The target is elongation factor 1-beta from Aeropyrum pernix: MARVAVVVKVYPDDVSIDPKTLAERIKSKLPSGYEVLAEGEEPIAFGLKALKLVIAMNEDTEGGTEEVEQLLKNIEGVQEVEVENVSRMQ

The starting design is a 64-residue minibinder with three helices: SPPATEEEAERYYEELVRALRQASPSELARILIRFHRYAERRGPAMQRAVQRAADLVREERAAQ

Predicted structure:
Amino acid sequence: MARVAVVVKVYPDDVSIDPKTLAERIKSKLPSGYEVLAEGEEPIAFGLKALKLVIAMNEDTEGGTEEVEQLLKNIEGVQEVEVENVSRMQ
Amino acid sequence: SPPATEEEAERYYEELVRALRQASPSELARILIRFHRYAERRGPAMQRAVQRAADLVREERAAQ
């Protein structure tokens, strides 16, 4: 099944939240069909850091990235989710 | 959108400093995210202004 790589930026709801904590919460709650391929951080300001993820999902997923965006927004400690890129995995 | 001018960036710097000084701890992330995301769309002058404002207020709070 063809997959796409979705690059997302996940903003914490508190300046003190470690992005690694958010990453672990996300990995524990993603359903089958989604796989975290890479994770990183982006410093923002005031000690606040965004989590950056590359998530693989099936290309034919109904609604595109909407489901994964909503899943991420519902994780404890997440303020905002931004999809930066969607590209085919080949 | 065209990049922010230095004058526009200075006005946002002043606005952000005021907002951060008045923010409770629970408001800091929301304010920083809003200004950061805006600055990503408006270019390097705005990005520098946001960083300057955040650094200033962080230093003020650390000195308390």
């Amino acid at each position: 099944m063809a997959r796409v790589a979705v690059v997302v930026k996940v903003y914490p709801d508190d300046v003190s939240i470690d992005p690694k904590t958010l990453a672990e919460r996300i990995k524990s709650k993603l359903p089958s069909g989604y796989e975290v391929l890479a994770e990183g951080e982006e410093p923002i300001a005031f000690g606040l850091k965004a989590l950056k993820l590359v998530i693989a999902m099936n290309e034919d997923t109904e609604g595109g990235t909407e489901e994964v965006e909503q899943l991420l927004k519902n994780i404890e400690g997440v303020q905002e989710v931004e999809v930066e890129n969607v590209s085919r995995m080949q | 959108s065209p990049p922010a001018t230095e004058e526009e960036a200075e006005r946002y710097y002043e606005e952000l400093v005021r907002a951060l000084r008045q923010a409770s701890p629970s408001e800091l992330a929301r304010i920083l995210i809003r200004f950061h995301r805006y600055a990503e769309r408006r270019g390097p002058a705005m990005q520098r202004a946001v960083q300057r404002a955040a650094d200033l207020v962080r230093e003020e709070r650390a000195a308390q």

The site spans several of the target's strands and two of its loops. One side is hydrophobic, made of the target's I44, A45, F46 and L48. Beyond the target's Y11 the surface turns polar and mostly acidic, with D13, D14, E42, Q79, E80, E82 and E84, plus the positive K9.

The binder lays helix 2 across this surface. Its L28, L32 and I33 meet the hydrophobic side, A29 rests by the aspartates, and H36, R37 and E40 reach the charged strand residues. From helix 3, V57 and R58 lean on the target's F46.

Every structure and binding outcome here comes from prediction, and nothing has been measured. Each step mutates the binder and is compared with the baseline, the best design up to that point.

Step 1, L28Y+I33S+R58V, is predicted to leave the binder holding the target far less tightly. L28 and R58 both touch the target's F46 in the baseline, while I33 sits against the target's Y11, L48 and Q79. The mutant has no reliable placement, so there are no new contacts to read. Serine plausibly gives up useful hydrophobic surface, but any of the three mutations could be responsible.

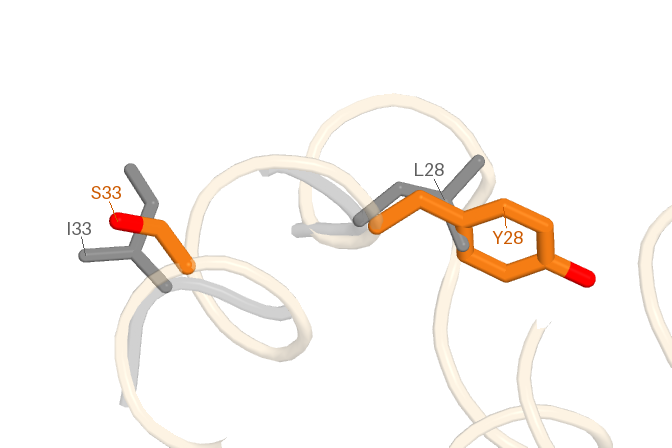
I33S and L28Y, with the old binder laid onto the new pose, old side chains in gray and new ones in orange; target residues are blue in close-ups, though none is near enough to appear here. Only one of the repeated predictions is pictured each time, with dashes for its possible hydrogen bonds; the text goes by what most predictions agree on, which may be fewer bonds.

As for step 2, L32Y+E40F+Q51V+R58F, the modelled binder ends up binding far worse. Y32 keeps the leucine's partners and adds the target's I44. F40 trades a salt bridge to the target's K9 for contact with its Y11 and E80, V51 loses a faint contact, and F58 only grazes the target's F46. The whole binder shifts, pulling I33 off the target's Y11 and A29 off its aspartates. The added rings may simply not fit the original arrangement.

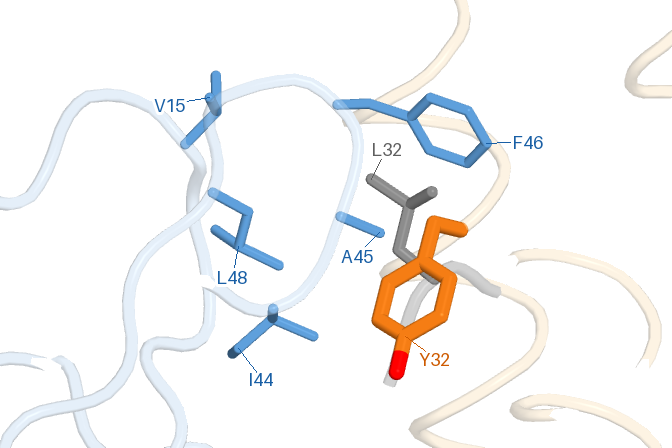
L32Y beside the target's V15, I44, A45, F46 and L48.

The predicted effect on affinity of step 3, I33M+R37E+R58E, is strongly detrimental. In the baseline, R37 forms salt bridges with the target's E80 and E82, so a glutamate there would face like charges. Repulsion is a reasonable guess, but the mutant cannot be placed with confidence, and the contacts of I33 and R58 are at stake too.

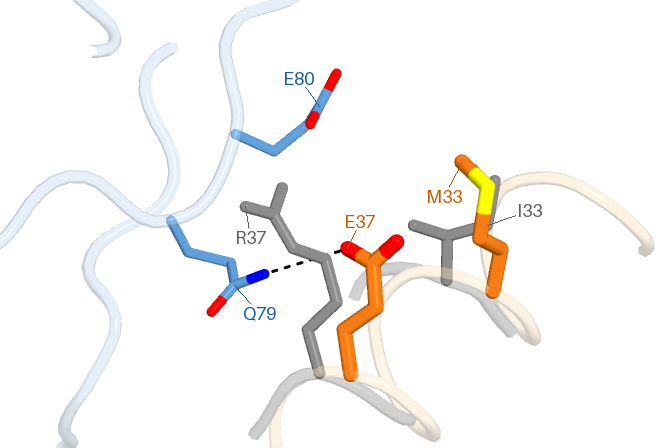
R37E and I33M near the target's Q79 and E80, with the old binder laid onto the new pose.

Step 4, P2E+R37M+Y38E+R58E, is expected to leave the binder gripping more tightly. M37 gives up the arginine's salt bridges but lies against the target's Y11 and E80. E58 stays on the target's F46 and adds a hydrogen bond to its backbone, something a carboxylate does well at an exposed loop. Elsewhere, L20 joins in at the target's F46, and I33 reaches its E80, although E40 now sits near the like charge of the target's E84.

Positions 2 and 38 make no lasting contact before or after. That makes 37 and 58 the easier explanations, but neither is isolated, and all four mutations enter the baseline together.

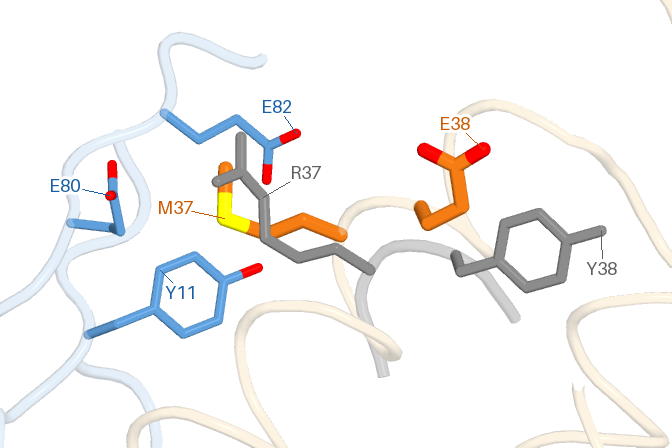
R37M and Y38E with the target's Y11, E80 and E82.

With step 5, P25E, the binder ends up binding slightly better in the prediction. The proline, early in helix 2, has no stable contact, while the glutamate just brushes the target's V15. So light a touch explains little, and the gain may instead reflect how well a negative charge suits a helix's first turn. P25E is carried forward.

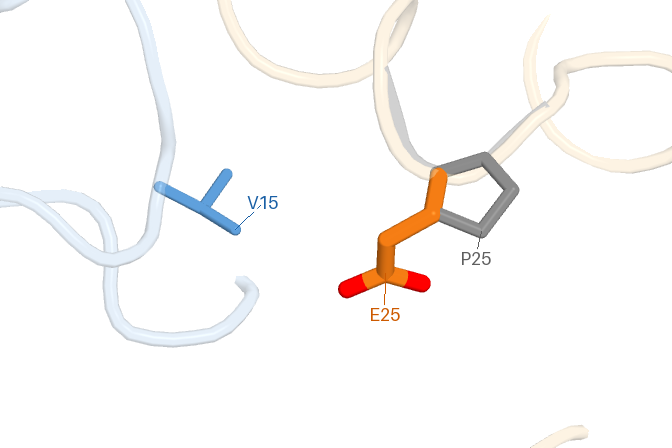
P25E next to the target's V15.

For step 6, A9L+Y12F+A19L, no real effect on affinity is expected. All three positions lie in helix 1 and stay clear of the target with either side chain. Extra hydrophobicity away from the interface seems to buy nothing here, and the baseline is unchanged.

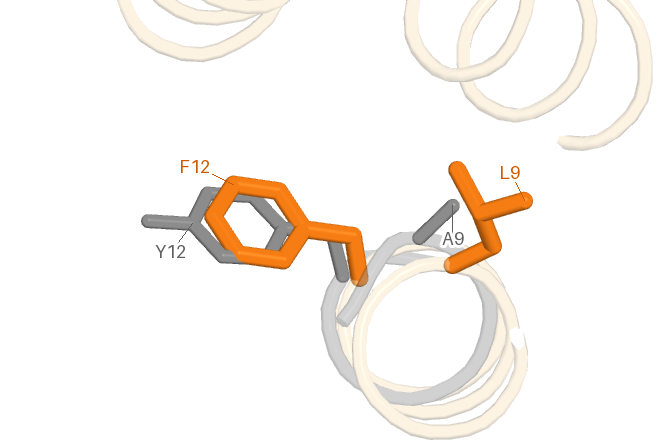
A9L and Y12F, with no target residue close enough to draw.

Step 7, A4P, is predicted to leave the binder attached less tightly. Position 4, in the opening loop, has no steady contact as alanine or proline. I33 does lose the target's L48, but the contacts do not explain how a distant proline would hurt. The alanine stays.

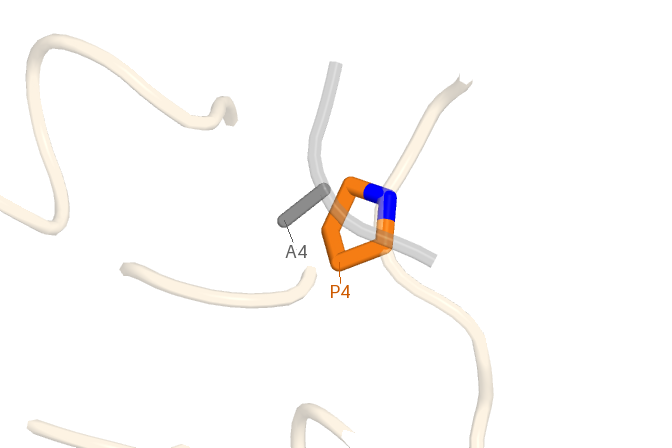
A4P, with no target residue in range.

As for step 8, V57Y, computed binding ends up far worse. Tyrosine still touches the target's F46 from helix 3, as valine does, and A54 now touches it too, but L20 and L28 both lose that ring. I33 also swaps the target's Q79 for its P12. The likely lesson is that one oversized side chain can displace the neighbours that share a pocket with it.

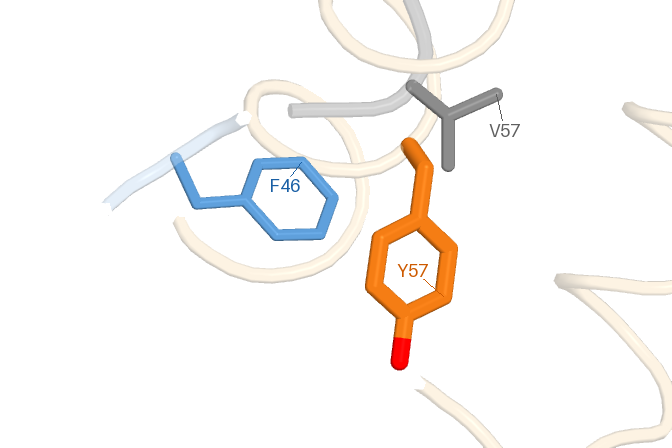
V57Y against the target's F46.

The expected effect of step 9, E25W+H36W+E58V, is a large loss of affinity, and no dependable bound arrangement emerges. In the baseline, H36 fits against the target's Y11 and I44 and hydrogen bonds to its E42, a spot where tryptophan may be too big. Valine at 58 cannot make the glutamate's side-chain hydrogen bond, and W25 adds bulk at the rim. Their shares of the damage cannot be separated.

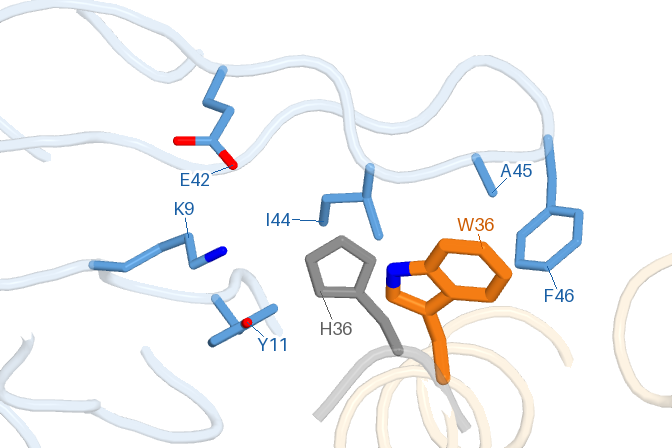
H36W among the target's K9, Y11, E42, I44, A45 and F46.

Step 10, R21E+H36A+M37R+A63S, leaves the modelled binder holding on far less tightly. A36 loses the target's Y11 and the hydrogen bond to its E42, and hardly reaches its I44. R37 regains a salt bridge with the target's E80, R61 slips off the target's F46, and positions 21 and 63 remain out of contact. Losing the histidine is a plausible cause, and the restored salt bridge does not rescue the combination.

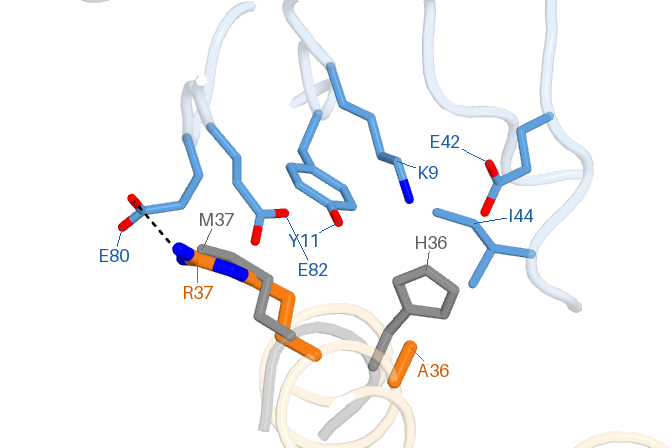
M37R and H36A facing the target's K9, Y11, E42, I44, E80 and E82.

With step 11, A9L+Y12F+A19L+Q22N, the binder is predicted to bind about as well as before. This repeats step 6 with another helix 1 mutation, and none of the four positions engages the target in either form. The set is not kept.

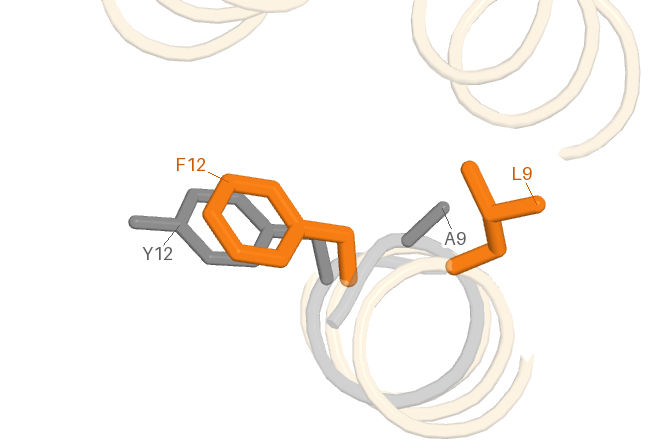
A9L and Y12F, again with no target residue near enough to show.

The computed effect on affinity of step 12, A19L+A29L+M37R+R61L, is sharply detrimental. L29 keeps the target's D13 and D14 and extends to its L48, which I33 loses. R37 pairs with the target's E80 and E82, and L19 stays out of contact. Meanwhile L61 only skims the target's F46, and L20 leaves it. Crowding at 29 and thinner cover on that ring could each outweigh the new salt bridges.

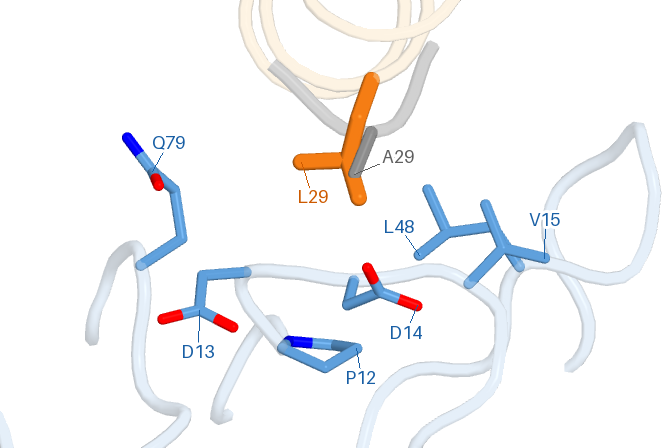
A29L with the target's P12, D13, D14, V15, L48 and Q79.

Step 13, R21A+H36A+E40S+E58R, is expected to leave binding far weaker, with no convincing placement on the target. R21 has no contact to lose, but the other three carry the baseline's polar links. H36 bonds to the target's E42, E40 to its K9 and Y11, and E58 to its F46 backbone. Removing E40 should ease repulsion from the target's nearby glutamates, yet giving up all these links at once probably costs much more.

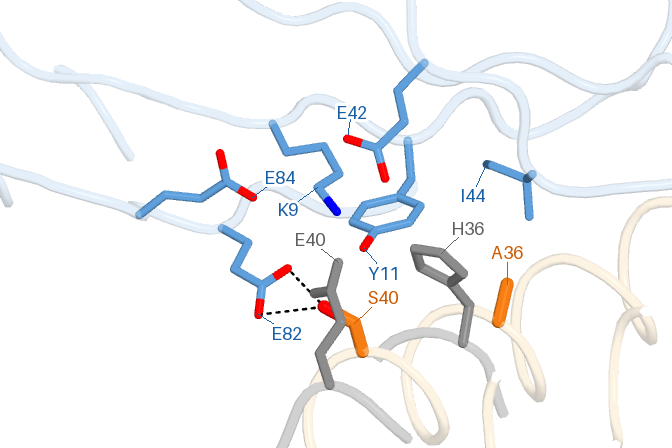
E40S and H36A near the target's K9, Y11, E42, I44, E82 and E84.

As for step 14, L20M+A29F+I33L+R61I, predicted binding ends up far worse. L20 and R61 normally flank the target's F46, A29 sits against its aspartate loop, and I33 touches its Y11, L48, Q79 and E80. The mutant's position is too uncertain to yield contacts. Phenylalanine at 29 is the biggest change in size and a natural suspect, though it is only one of four.

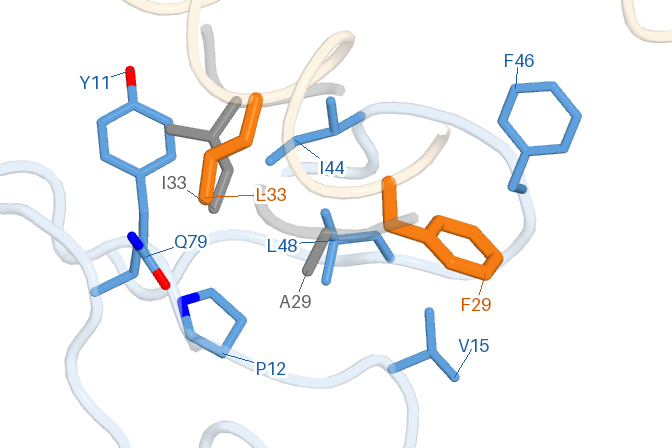
I33L and A29F with the target's Y11, P12, V15, I44, F46, L48 and Q79.

The modelled effect on affinity of step 15, A29Y, is heavily detrimental. Where alanine touches the target's D13 and D14, tyrosine reaches its P12, D13, V15 and L48, and even hydrogen bonds to the P12 backbone. H36 gains hydrogen bonds as well. One helical turn from the mutation, however, I33 loses the target's L48, Q79 and E80.

Because this mutation comes alone, it is the clearest sign that position 29 should stay small. A large side chain can collect contacts of its own while apparently levering a neighbour out of place.

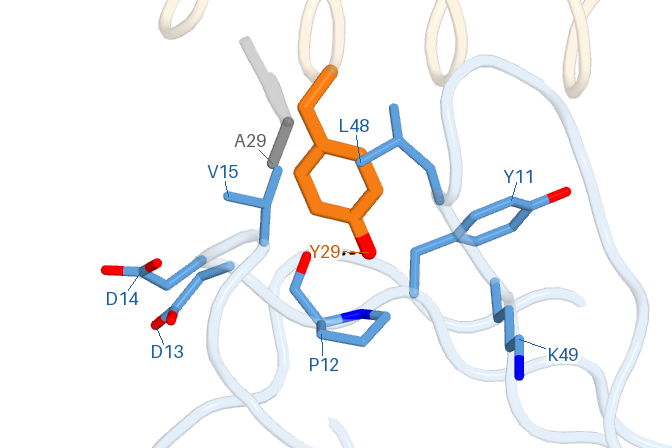
A29Y among the target's Y11, P12, D13, D14, V15, L48 and K49.

Step 16, R30A+I33V+V57I, is predicted to leave the binder holding about as tightly. A30 grazes the target's Q79 as the arginine does, V33 keeps all the isoleucine's partners except the target's L48, and I57 stays on its F46. The backbone of A29 gains a hydrogen bond to the target's Q79, while R61 loses the target's F46. Small swaps between branched side chains seem tolerable, but the baseline stays as it is.

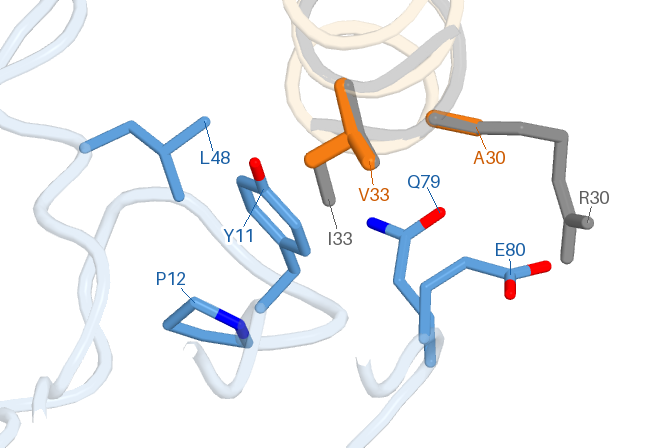
I33V and R30A beside the target's Y11, P12, L48, Q79 and E80.

With step 17, A19L+Q22N+V50F, computed binding ends up slightly better. V50, in helix 3, makes no steady contact, whereas phenylalanine reaches the target's I44 and A45, hydrophobic surface that suits a ring. I33 loses the target's L48, so that contact is evidently dispensable. L19 and N22 remain off the interface and were part of the neutral step 11, which hints at F50 as the source of the gain, although it is never tried alone. All three are kept.

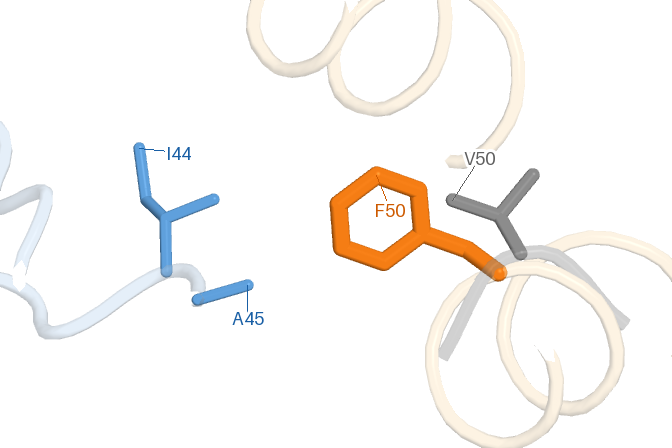
V50F against the target's I44 and A45.

The best design overall carries P2E+A19L+Q22N+P25E+R37M+Y38E+V50F+R58E. It has a confidently modelled interface and is predicted to bind far better than the start.

Its sequence is: SEPATEEEAERYYEELVRLLRNASESELARILIRFHMEAERRGPAMQRAFQRAADLVEEERAAQ

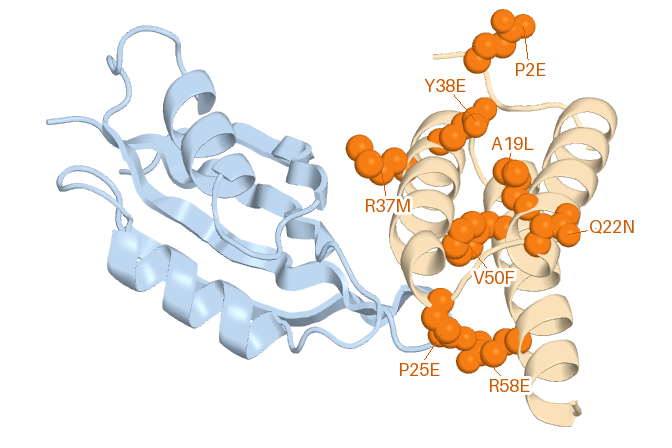
The final complex, with the target in pale blue, the binder in pale orange and side chains that differ from the start as orange spheres.

What the predictions favor against this target is, first, a snug pocket around its F46. The binder builds one from L20, L28, L32 and V57, with E58 and R61 alongside and F50 extending the cover to the target's I44 and A45. Moderate aliphatic side chains suit the lining: isoleucine passes at 57, while every design with tyrosine at 28, 32 or 57 fares far worse. Glutamate at 58 offers both contact with the target's F46 and a bond to its backbone.

Along helix 2, the predictions favor a small residue at 29, a branched hydrophobic one at 33 and histidine at 36, with glutamate at 40 paired to the target's K9. The case for 36 and 40 rests on combined mutations, as does the case for methionine at 37, which lies on the target's Y11 and E80. Despite the acidic surface, the best design needs no positive charge at 37, though glutamate there looks risky.

The main things to avoid are added bulk where the fit is already close, stripping out the polar links, and proline at position 4. The one aromatic ring added in an improved design sits at 50, where the old side chain falls short of the target.